The target is a cupin domain-containing protein from Solirubrobacterales, and the sequence used may be a single domain of it.

Target sequence: MTGFSTVNLLEIEDSTGDRAPGMEARFGRKHLNSRDLGVSLFRYAPNLRSPMAHSHREQEEAYVVVAGSGRVLLDDQVQDLHQWDVVRVAPEIVRAFEAGPNGLDIIAIGGPKPPEGDGVPGTAAWPDAQ

The binder was an 82-residue helical minibinder.

Starting design: DKKLNKKDLKDLKEILKTMERQFSEPDIEFDAEKIYEEIKKSEPTKKEARKILKKIFDKYKKKITGGDDDGQVLILYHIKNL

Computed backbone of the complex, before any changes:
């Protein structure tokens, strides 16, 4: 086991396939062989509201906007997102993303989590219909 | 409750491939193609296929040591919408 590893997230296969049009999900944890950190790329086509609202039991996450803009729903509150914004989200907060007119690329960074899994599907409470 | 059509079978296969990407570790063998053929042979309805997929998901989720929880939520979303 080495003390370091490198992967280009764009070289990781998109896990969504053609089942989530306009969305890409590329998960880096396994490719980095990371013990404590999840690092993933999510990309959303222009104006796409992600259907994947969720929370966690224990894992804290942070999201870095690396391209484009959009909004994040955090339980029942909405915040605008601009490039290089960082959003820290406590585990229990239901989160969902919406891309702005030029799309949204984010890096999701996850802390330590229980081995049996931590994600909890949730229901988005967007204040406006899409 | 209807049998899976051609599009449903394609979706079933893609869900299993997503599980393969999420659940593969050195000590864990997950063969999406083999599992797909076994499910297809049983000629399930959509409801039966969703139950089978959820059972497989739960089985392998318990075996992994470092999966990505956002990837697991993605899988559950796709199973629900088969």
């Amino acid at each position: 086991m080495t003390g370091f590893s490198t992967v280009n997230l764009l070289e990781i296969e998109d896990s969504t396939g053609d089942r989530a049009p306009g969305m890409e999900a590329r998960f880096g944890r396994k490719h980095l062989n990371s013990r404590d950190l999840g690092v993933s790329l999510f990309r959303y086509a222009p104006n796409l509201r992600s259907p994947m609202a969720h929370s966690h039991r224990e894992q804290e996450e942070a999201y870095v906007v690396v391209a484009g803009s959009g909004r994040v729903l955090l339980d029942d509150q909405v915040q605008d997102l601009h490039q290089w914004d960082v959003v820290r989200v406590a585990p229990e907060i239901v989160r969902a993303f919406e891309a702005g007119p030029n799309g949204l690329d984010i890096i999701a960074i996850g802390g330590p989590k229980p081995p049996e899994g931590d994600g909890v599907p949730g229901t988005a409470a967007w204040p406006d219909a899409q | 409750d209807k049998k899976l059509n051609k599009k449903d079978l394609k979706d079933l296969k893609e869900i299993l491939k997503t599980m393969e990407r999420q659940f593969s570790e050195p000590d864990i063998e997950f063969d999406a193609e083999k599992i797909y053929e076994e499910i297809k042979k049983s000629e399930p309805t959509k409801k039966e296929a969703r139950k089978i997929l959820k059972k497989i998901f739960d089985k392998y989720k318990k075996k992994i040591t470092g999966g990505d929880d956002d990837g697991q939520v993605l899988i559950l979303y796709h199973i629900k919408n088969l």

The site on the target spans strands bearing Phe27, Phe42, His54 and His56, a helical stretch at Arg29 and Lys30, and loops that include Glu13 to Ala20 and Lys113 to Asp118. All structures here were computed, and every verdict on binding came from a prediction about the interface, with nothing measured. The starting design could not be placed reliably on the target.

## Variant 1: E25D/L76Y

E25D/L76Y was predicted to be tolerated, leaving the design about level with the start. It shortened an acidic side chain in a binder loop and put an aromatic ring in helix 4. The binder's placement remained uncertain, so there were no contacts to interpret, and neither mutation was kept.

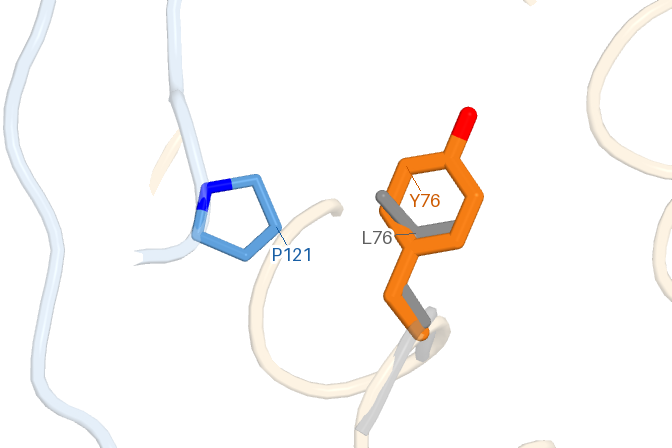
Binder mutation L76Y is shown near target Pro121, with the old side chain gray, the new one orange and the target's residues blue. Only one of the repeated predictions is pictured each time, with dashes for its possible hydrogen bonds; the description keeps to bonds found in a majority of the models.

## Variant 2: E14Q/R21I/D68P/G71R

E14Q/R21I/D68P/G71R came out behind the start in the prediction. It removed charges from helix 1, put proline in the loop before helix 4, and added a positive charge to that helix. With no dependable model of the complex, the loss could not be traced to any one mutation.

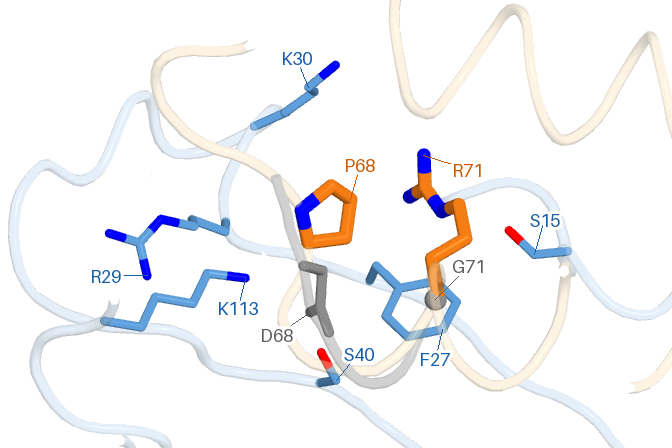
Binder mutations D68P and G71R are shown with target Ser15, Phe27, Arg29 and Lys30.

## Variant 3: V73S/L74E/Y77I/I79L

V73S/L74E/Y77I/I79L was predicted to be damaging. All four mutations lay in helix 4, where they made two hydrophobic positions polar and removed an aromatic ring. A loss of nonpolar surface may have mattered, but the docking was too uncertain to show it.

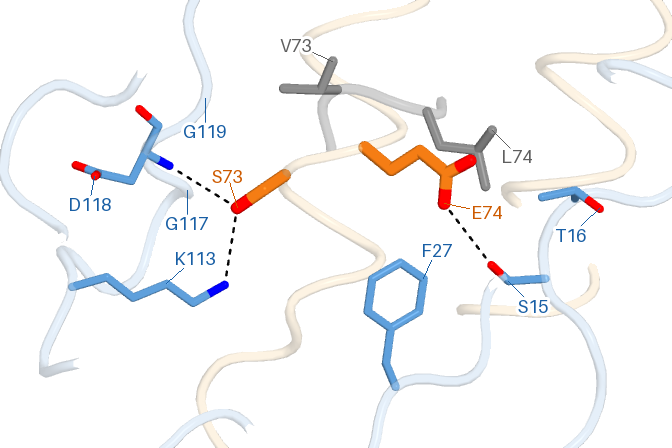
Binder mutations L74E and V73S are shown with target Ser15, Phe27, Asp118 and Gly119.

## Variant 4: S24R/L74K

The prediction put S24R/L74K behind the start. It added positive charges in the loop after helix 1 and in helix 4, again without a settled placement. The binder's Leu74 had now been replaced by charges of both signs, though never on its own.

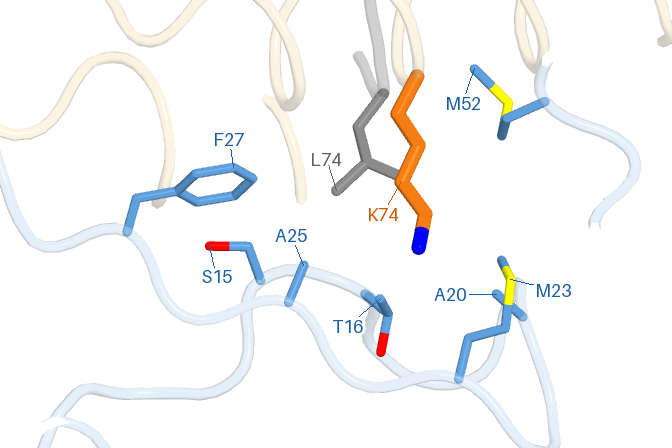
Binder mutation L74K is shown with target Ser15, Thr16, Phe27 and Met52.

## Variant 5: R21E

R21E made little difference to the prediction. It reversed a charge in helix 1, but the binder still found no clear position on the target, and the starting design remained the best so far.

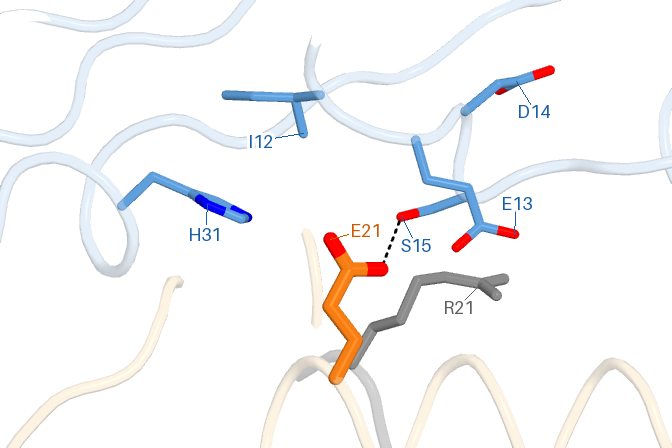
Binder mutation R21E is shown beside target Glu13, Asp14 and Ser15.

## Variant 6: G67I/L74K

G67I/L74K was predicted to destabilize the complex. It replaced a flexible loop glycine with a branched side chain and again put lysine in helix 4. No trustworthy contacts emerged. Every variant with a charge at binder position 74 had fallen behind, which hinted at a preference for a nonpolar residue there.

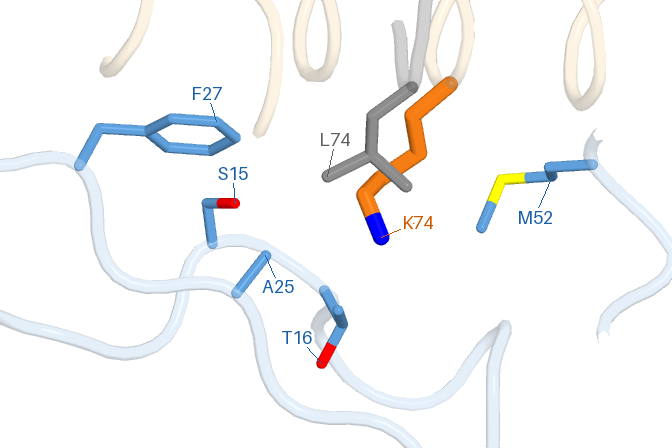
Binder mutation L74K is shown among target Ser15, Ala25, Phe27 and Met52.

## Variant 7: R21N

R21N was predicted to be tolerated, with no gain over the start. A shorter, neutral amide in helix 1 left the binder's placement unresolved, and the mutation was set aside.

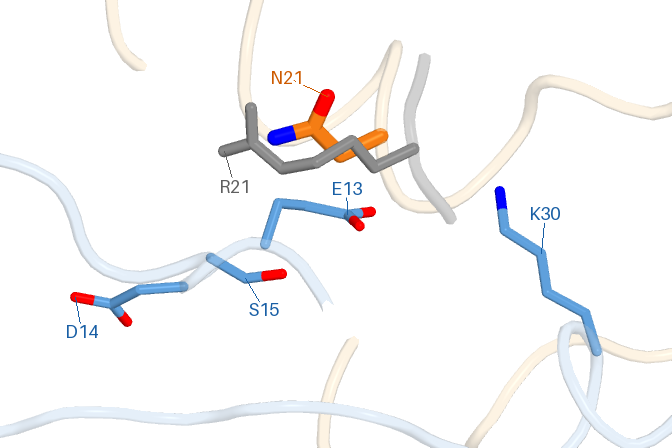
Binder mutation R21N is shown near target Glu13, Ser15 and Lys30.

## Variant 8: R21D

With R21D, the prediction again stayed about level. Arginine, glutamate, asparagine and aspartate had now performed alike at this helix 1 position. Because none gave a well-defined complex, that said little about what the position might do in a docked binder.

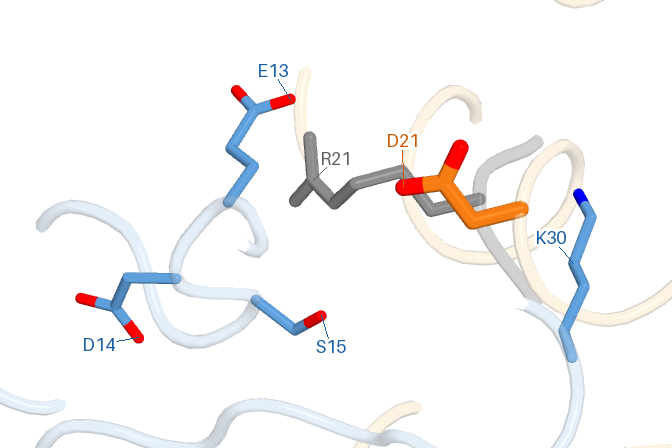
Binder mutation R21D is shown with target Glu13, Asp14, Ser15 and Lys30.

## Variant 9: I15M

I15M came out behind in the prediction. It exchanged a branched hydrophobic side chain in helix 1 for a longer, more flexible one. No reliable contacts were available to explain the loss, and the starting design stood.

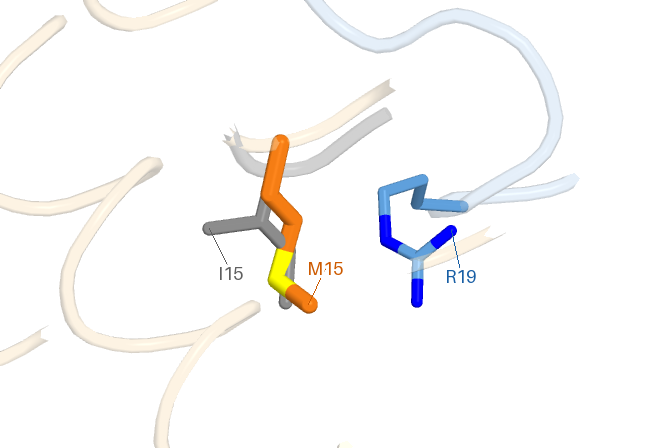
Binder mutation I15M is shown near target Arg19.

## Variant 10: G71E

G71E was predicted to stabilize the complex and became the best design so far. The binder now had a well-defined placement, in which its Glu71 in helix 4 hydrogen-bonded to target Ser15 and lay against target Phe27. Glycine has no side chain to do either job, and it also favors helices less than glutamate does. The gain may therefore have come from new contacts, a steadier helix or both.

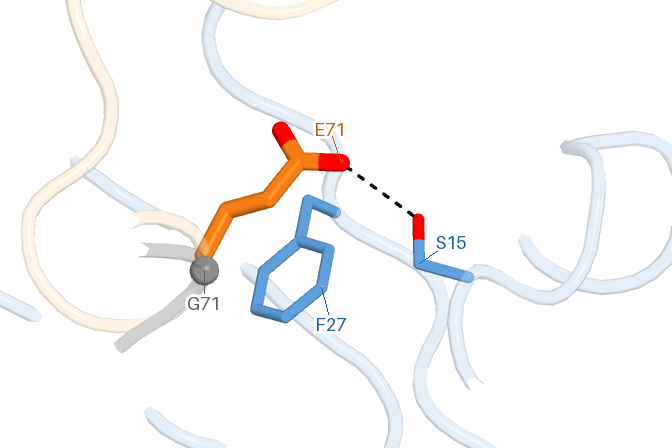
Binder mutation G71E is shown with target Ser15 and Phe27.

## Variant 11: R21Y/D68F/Q72S/H78A

R21Y/D68F/Q72S/H78A was predicted to be severely damaging, and the clear placement vanished. In the best design so far, the binder's Arg21 formed a salt bridge with target Glu13, and its Asp68 rested on target Phe27 and Arg29. In binder helix 4, Gln72 hydrogen-bonded to the backbone of target Glu116, and His78 to target Arg19. The variant altered all these contact points together, so no single mutation could be blamed.

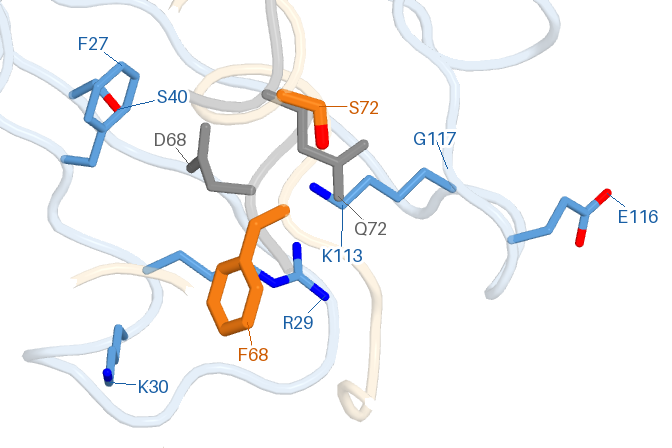
Binder mutations D68F and Q72S are shown with target Phe27, Arg29, Lys113 and Glu116.

## Variant 12: G66N/H78F

G66N/H78F came out ahead in the prediction, and both mutations were carried forward. Gly66, in the binder loop before helix 4, had only grazed the target. Asn66 hydrogen-bonded to target Arg29 and the backbone of Ser34, while its own backbone bonded to target Lys30 and Pro115. An amide can both donate and accept hydrogen bonds, which suits such polar surroundings.

In helix 4, Phe78 gave up the histidine's hydrogen bond to target Arg19 but spread its ring across Thr16, Arg19 and Ala20. Elsewhere, the binder's Gly67 gained a backbone bond to target Pro115, while its Arg21 and Ser24 lost theirs to target Lys30. Either mutation could have supplied the benefit.

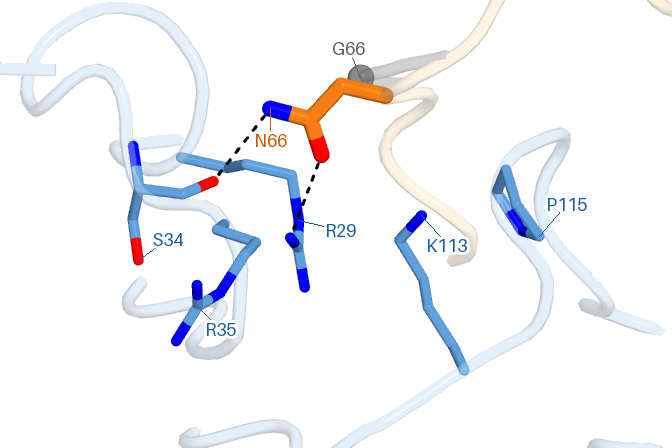
Binder mutation G66N is shown with target Arg29, Ser34, Lys113 and Pro115.

## Variant 13: I15V

I15V was predicted to be tolerated but brought no advantage, so it was not kept. In binder helix 1, isoleucine and valine both only brushed target Arg19. Trimming a methyl group from so marginal a contact probably cost little.

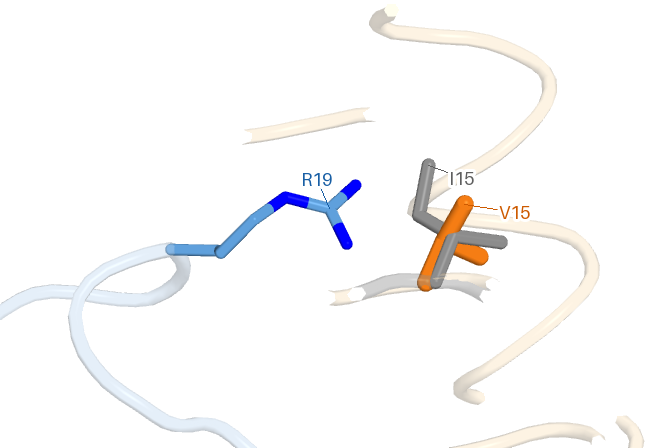
Binder mutation I15V is shown beside target Arg19.

## Variant 14: K34E

The prediction was essentially unchanged by K34E, which was also left out. Neither side chain at this helix 2 position made lasting contact with the target, which would explain why even a charge reversal had so little effect.

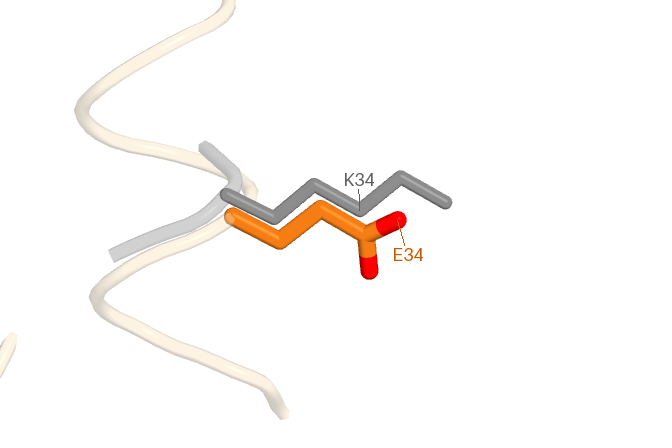
Binder mutation K34E is shown with no target residue close enough to draw.

## Variant 15: D69S

D69S was predicted to stabilize the complex greatly and became the best design so far. At the start of binder helix 4, Asp69 had pressed against target His56, Lys113, Gly117 and Asp118, putting its negative charge close to that of Asp118. Ser69 kept the hydrogen bond to the backbone of Asp118 and added another to its side chain.

Replacing a likely repulsion with a hydrogen bond probably accounted for the gain, which came despite reduced packing. Next door, the binder's Asp68 also acquired a salt bridge with target Arg29.

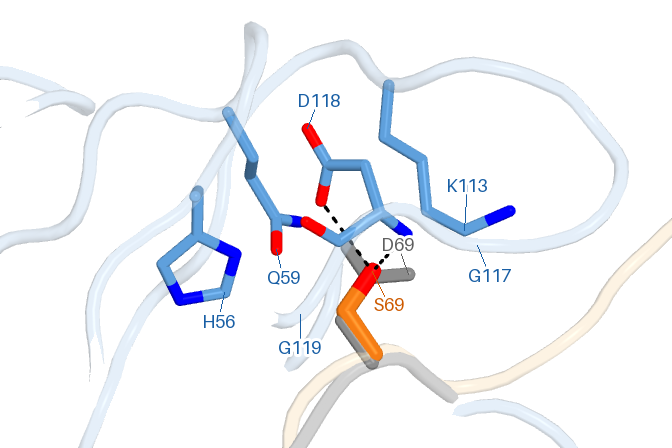
Binder mutation D69S is shown with target His56, Lys113, Gly117 and Asp118.

## Variant 16: K10S/L76P

K10S/L76P fell far behind in the prediction. Lys10, in binder helix 1, had formed a salt bridge with target Asp18, and Leu76, in helix 4, had rested on target Pro121. Neither replacement stayed in contact.

Proline lacks the backbone NH that a helix needs, so it may also have distorted helix 4. In keeping with that, the binder's Leu74 lost contact with target Ser15 and its Phe78 with target Ala20. The two mutations' shares of the loss remained unknown.

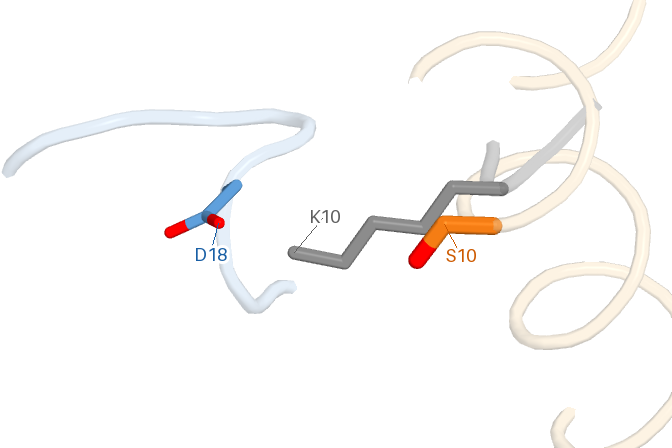
Binder mutation K10S is shown with target Asp18.

## Variant 17: I15V/E71D/Q72R/L74M

I15V/E71D/Q72R/L74M was predicted to be damaging. I15V had been neutral alone, which pointed to the changes in helix 4. The shorter Asp71 still touched target Phe27 but lost the hydrogen bond to target Ser15. Arg72 traded the glutamine's bond to the backbone of target Glu116 for one to Gly119, and brought a positive charge near target Arg57. Met74 kept the leucine's contacts with target Ser15, Thr16, Phe27 and Met52. Charge repulsion and altered hydrogen bonding were plausible causes, though neither was isolated.

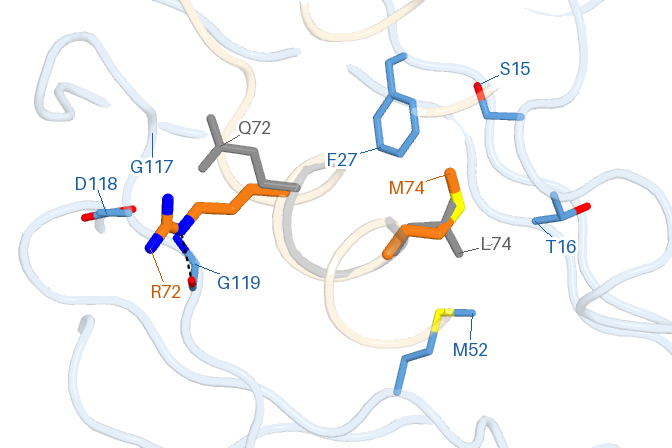
Binder mutations L74M and Q72R are shown with target Phe27, Met52, Asp118 and Gly119.

## Variant 18: T18N/K61Y/I64N/T65K

T18N/K61Y/I64N/T65K was predicted to be advantageous, and all four mutations were adopted. In binder helix 1, Thr18 had scarcely reached the target, whereas Asn18 hydrogen-bonded to target Arg19 and the backbone of Ser15. In helix 3, Tyr61 preserved the lysine's contacts with target Glu116 and Gly117 and added a hydrogen bond to target Arg57, a partner better suited to a hydroxyl than to another positive charge.

In the following binder loop, Asn64 lay against target Glu116 as isoleucine had, but also bonded to its backbone. Lys65, like the threonine before it, only skimmed target Pro115. The added hydrogen bonds together probably outweighed the losses, which included the bond from the binder's Glu71 to target Ser15. That bond was apparently dispensable in this design.

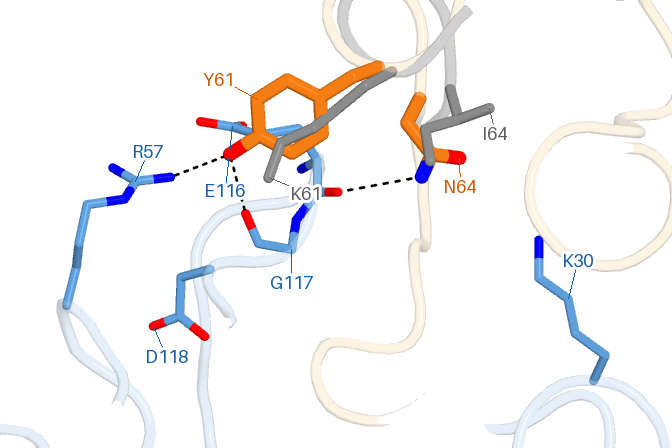
Binder mutations K61Y and I64N are shown with target Arg57, Glu116, Gly117 and Asp118.

## Variant 19: N66K

N66K was predicted to destabilize the complex and was discarded. The binder's Asn66 had linked its loop to target Arg29, Lys30, Ser34, Lys113 and Pro115. Lys66 was left with only a backbone hydrogen bond to Arg29, and the binder's Tyr61 and Asn64 lost contact with target Glu116. A long, positive side chain probably fitted poorly among these basic residues. This single mutation supported a role for asparagine itself, which variant 12 could not establish.

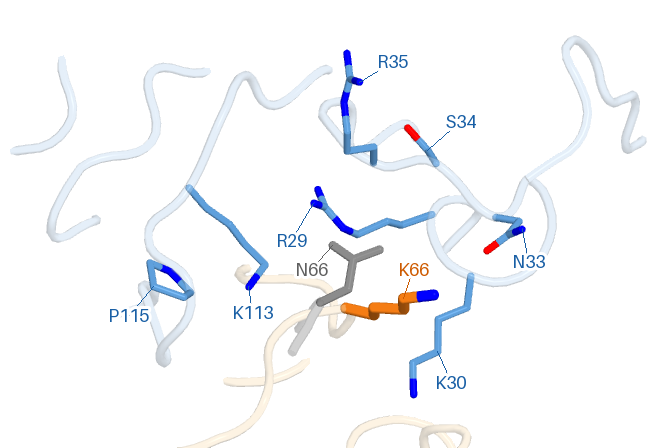
Binder mutation N66K is shown with target Arg29, Lys30, Ser34, Lys113 and Pro115.

## The resulting design

The best design overall was variant 18, which carried T18N/K61Y/I64N/T65K/G66N/D69S/G71E/H78F. It came out far ahead of the start in the prediction and had a confidently modelled interface.

Final design: DKKLNKKDLKDLKEILKNMERQFSEPDIEFDAEKIYEEIKKSEPTKKEARKILKKIFDKYYKKNKNGDSDEQVLILYFIKNL

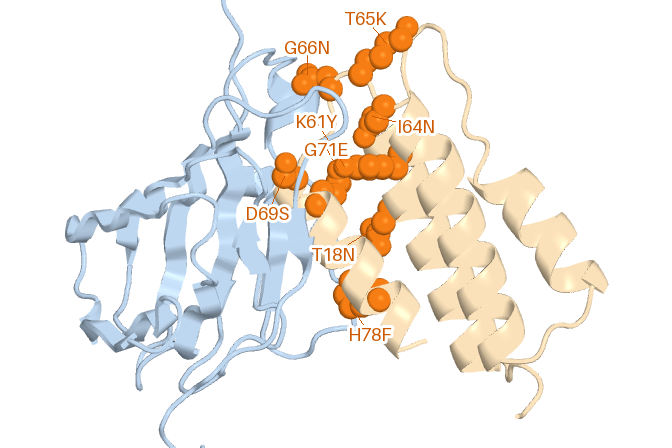
The whole final complex is shown with the target pale blue, the binder pale orange and the side chains that differ from the start as orange spheres.

## What this target wants from a binder

The predictions favored an interface built on helix 4 and the loop before it. Single mutations gave the clearest evidence at three binder positions: a small, neutral hydrogen-bonding serine at 69 beside target Asp118, glutamate over glycine at 71 against target Phe27, and asparagine over lysine at 66 between target Arg29 and Lys113.

The other preferences rested on grouped mutations or modelled contacts. Helix 4 offered hydrophobic or aromatic side chains: Leu74 to target Phe27 and Met52, Leu76 to Pro121, Tyr77 to Pro51 and Met52, and Phe78 to the loop around Arg19. The binder's Asp70, never varied, hydrogen-bonded to target His54 and His56. Neutral polar groups at binder positions 61, 64 and 72 suited the target backbone at Glu116 and Gly117, and Asn18 did the same at target Ser15. Salt bridges joined the binder's Lys10, Arg21, Glu25 and Asp68 to target Asp18, Glu13, Lys30 and Arg29, respectively.

The predictions argued most directly against a negative charge at binder position 69 and a positive one at 66. More tentatively, they favored avoiding arginine at 72, a charge at 74, proline within helix 4, and replacing several established contact residues at once.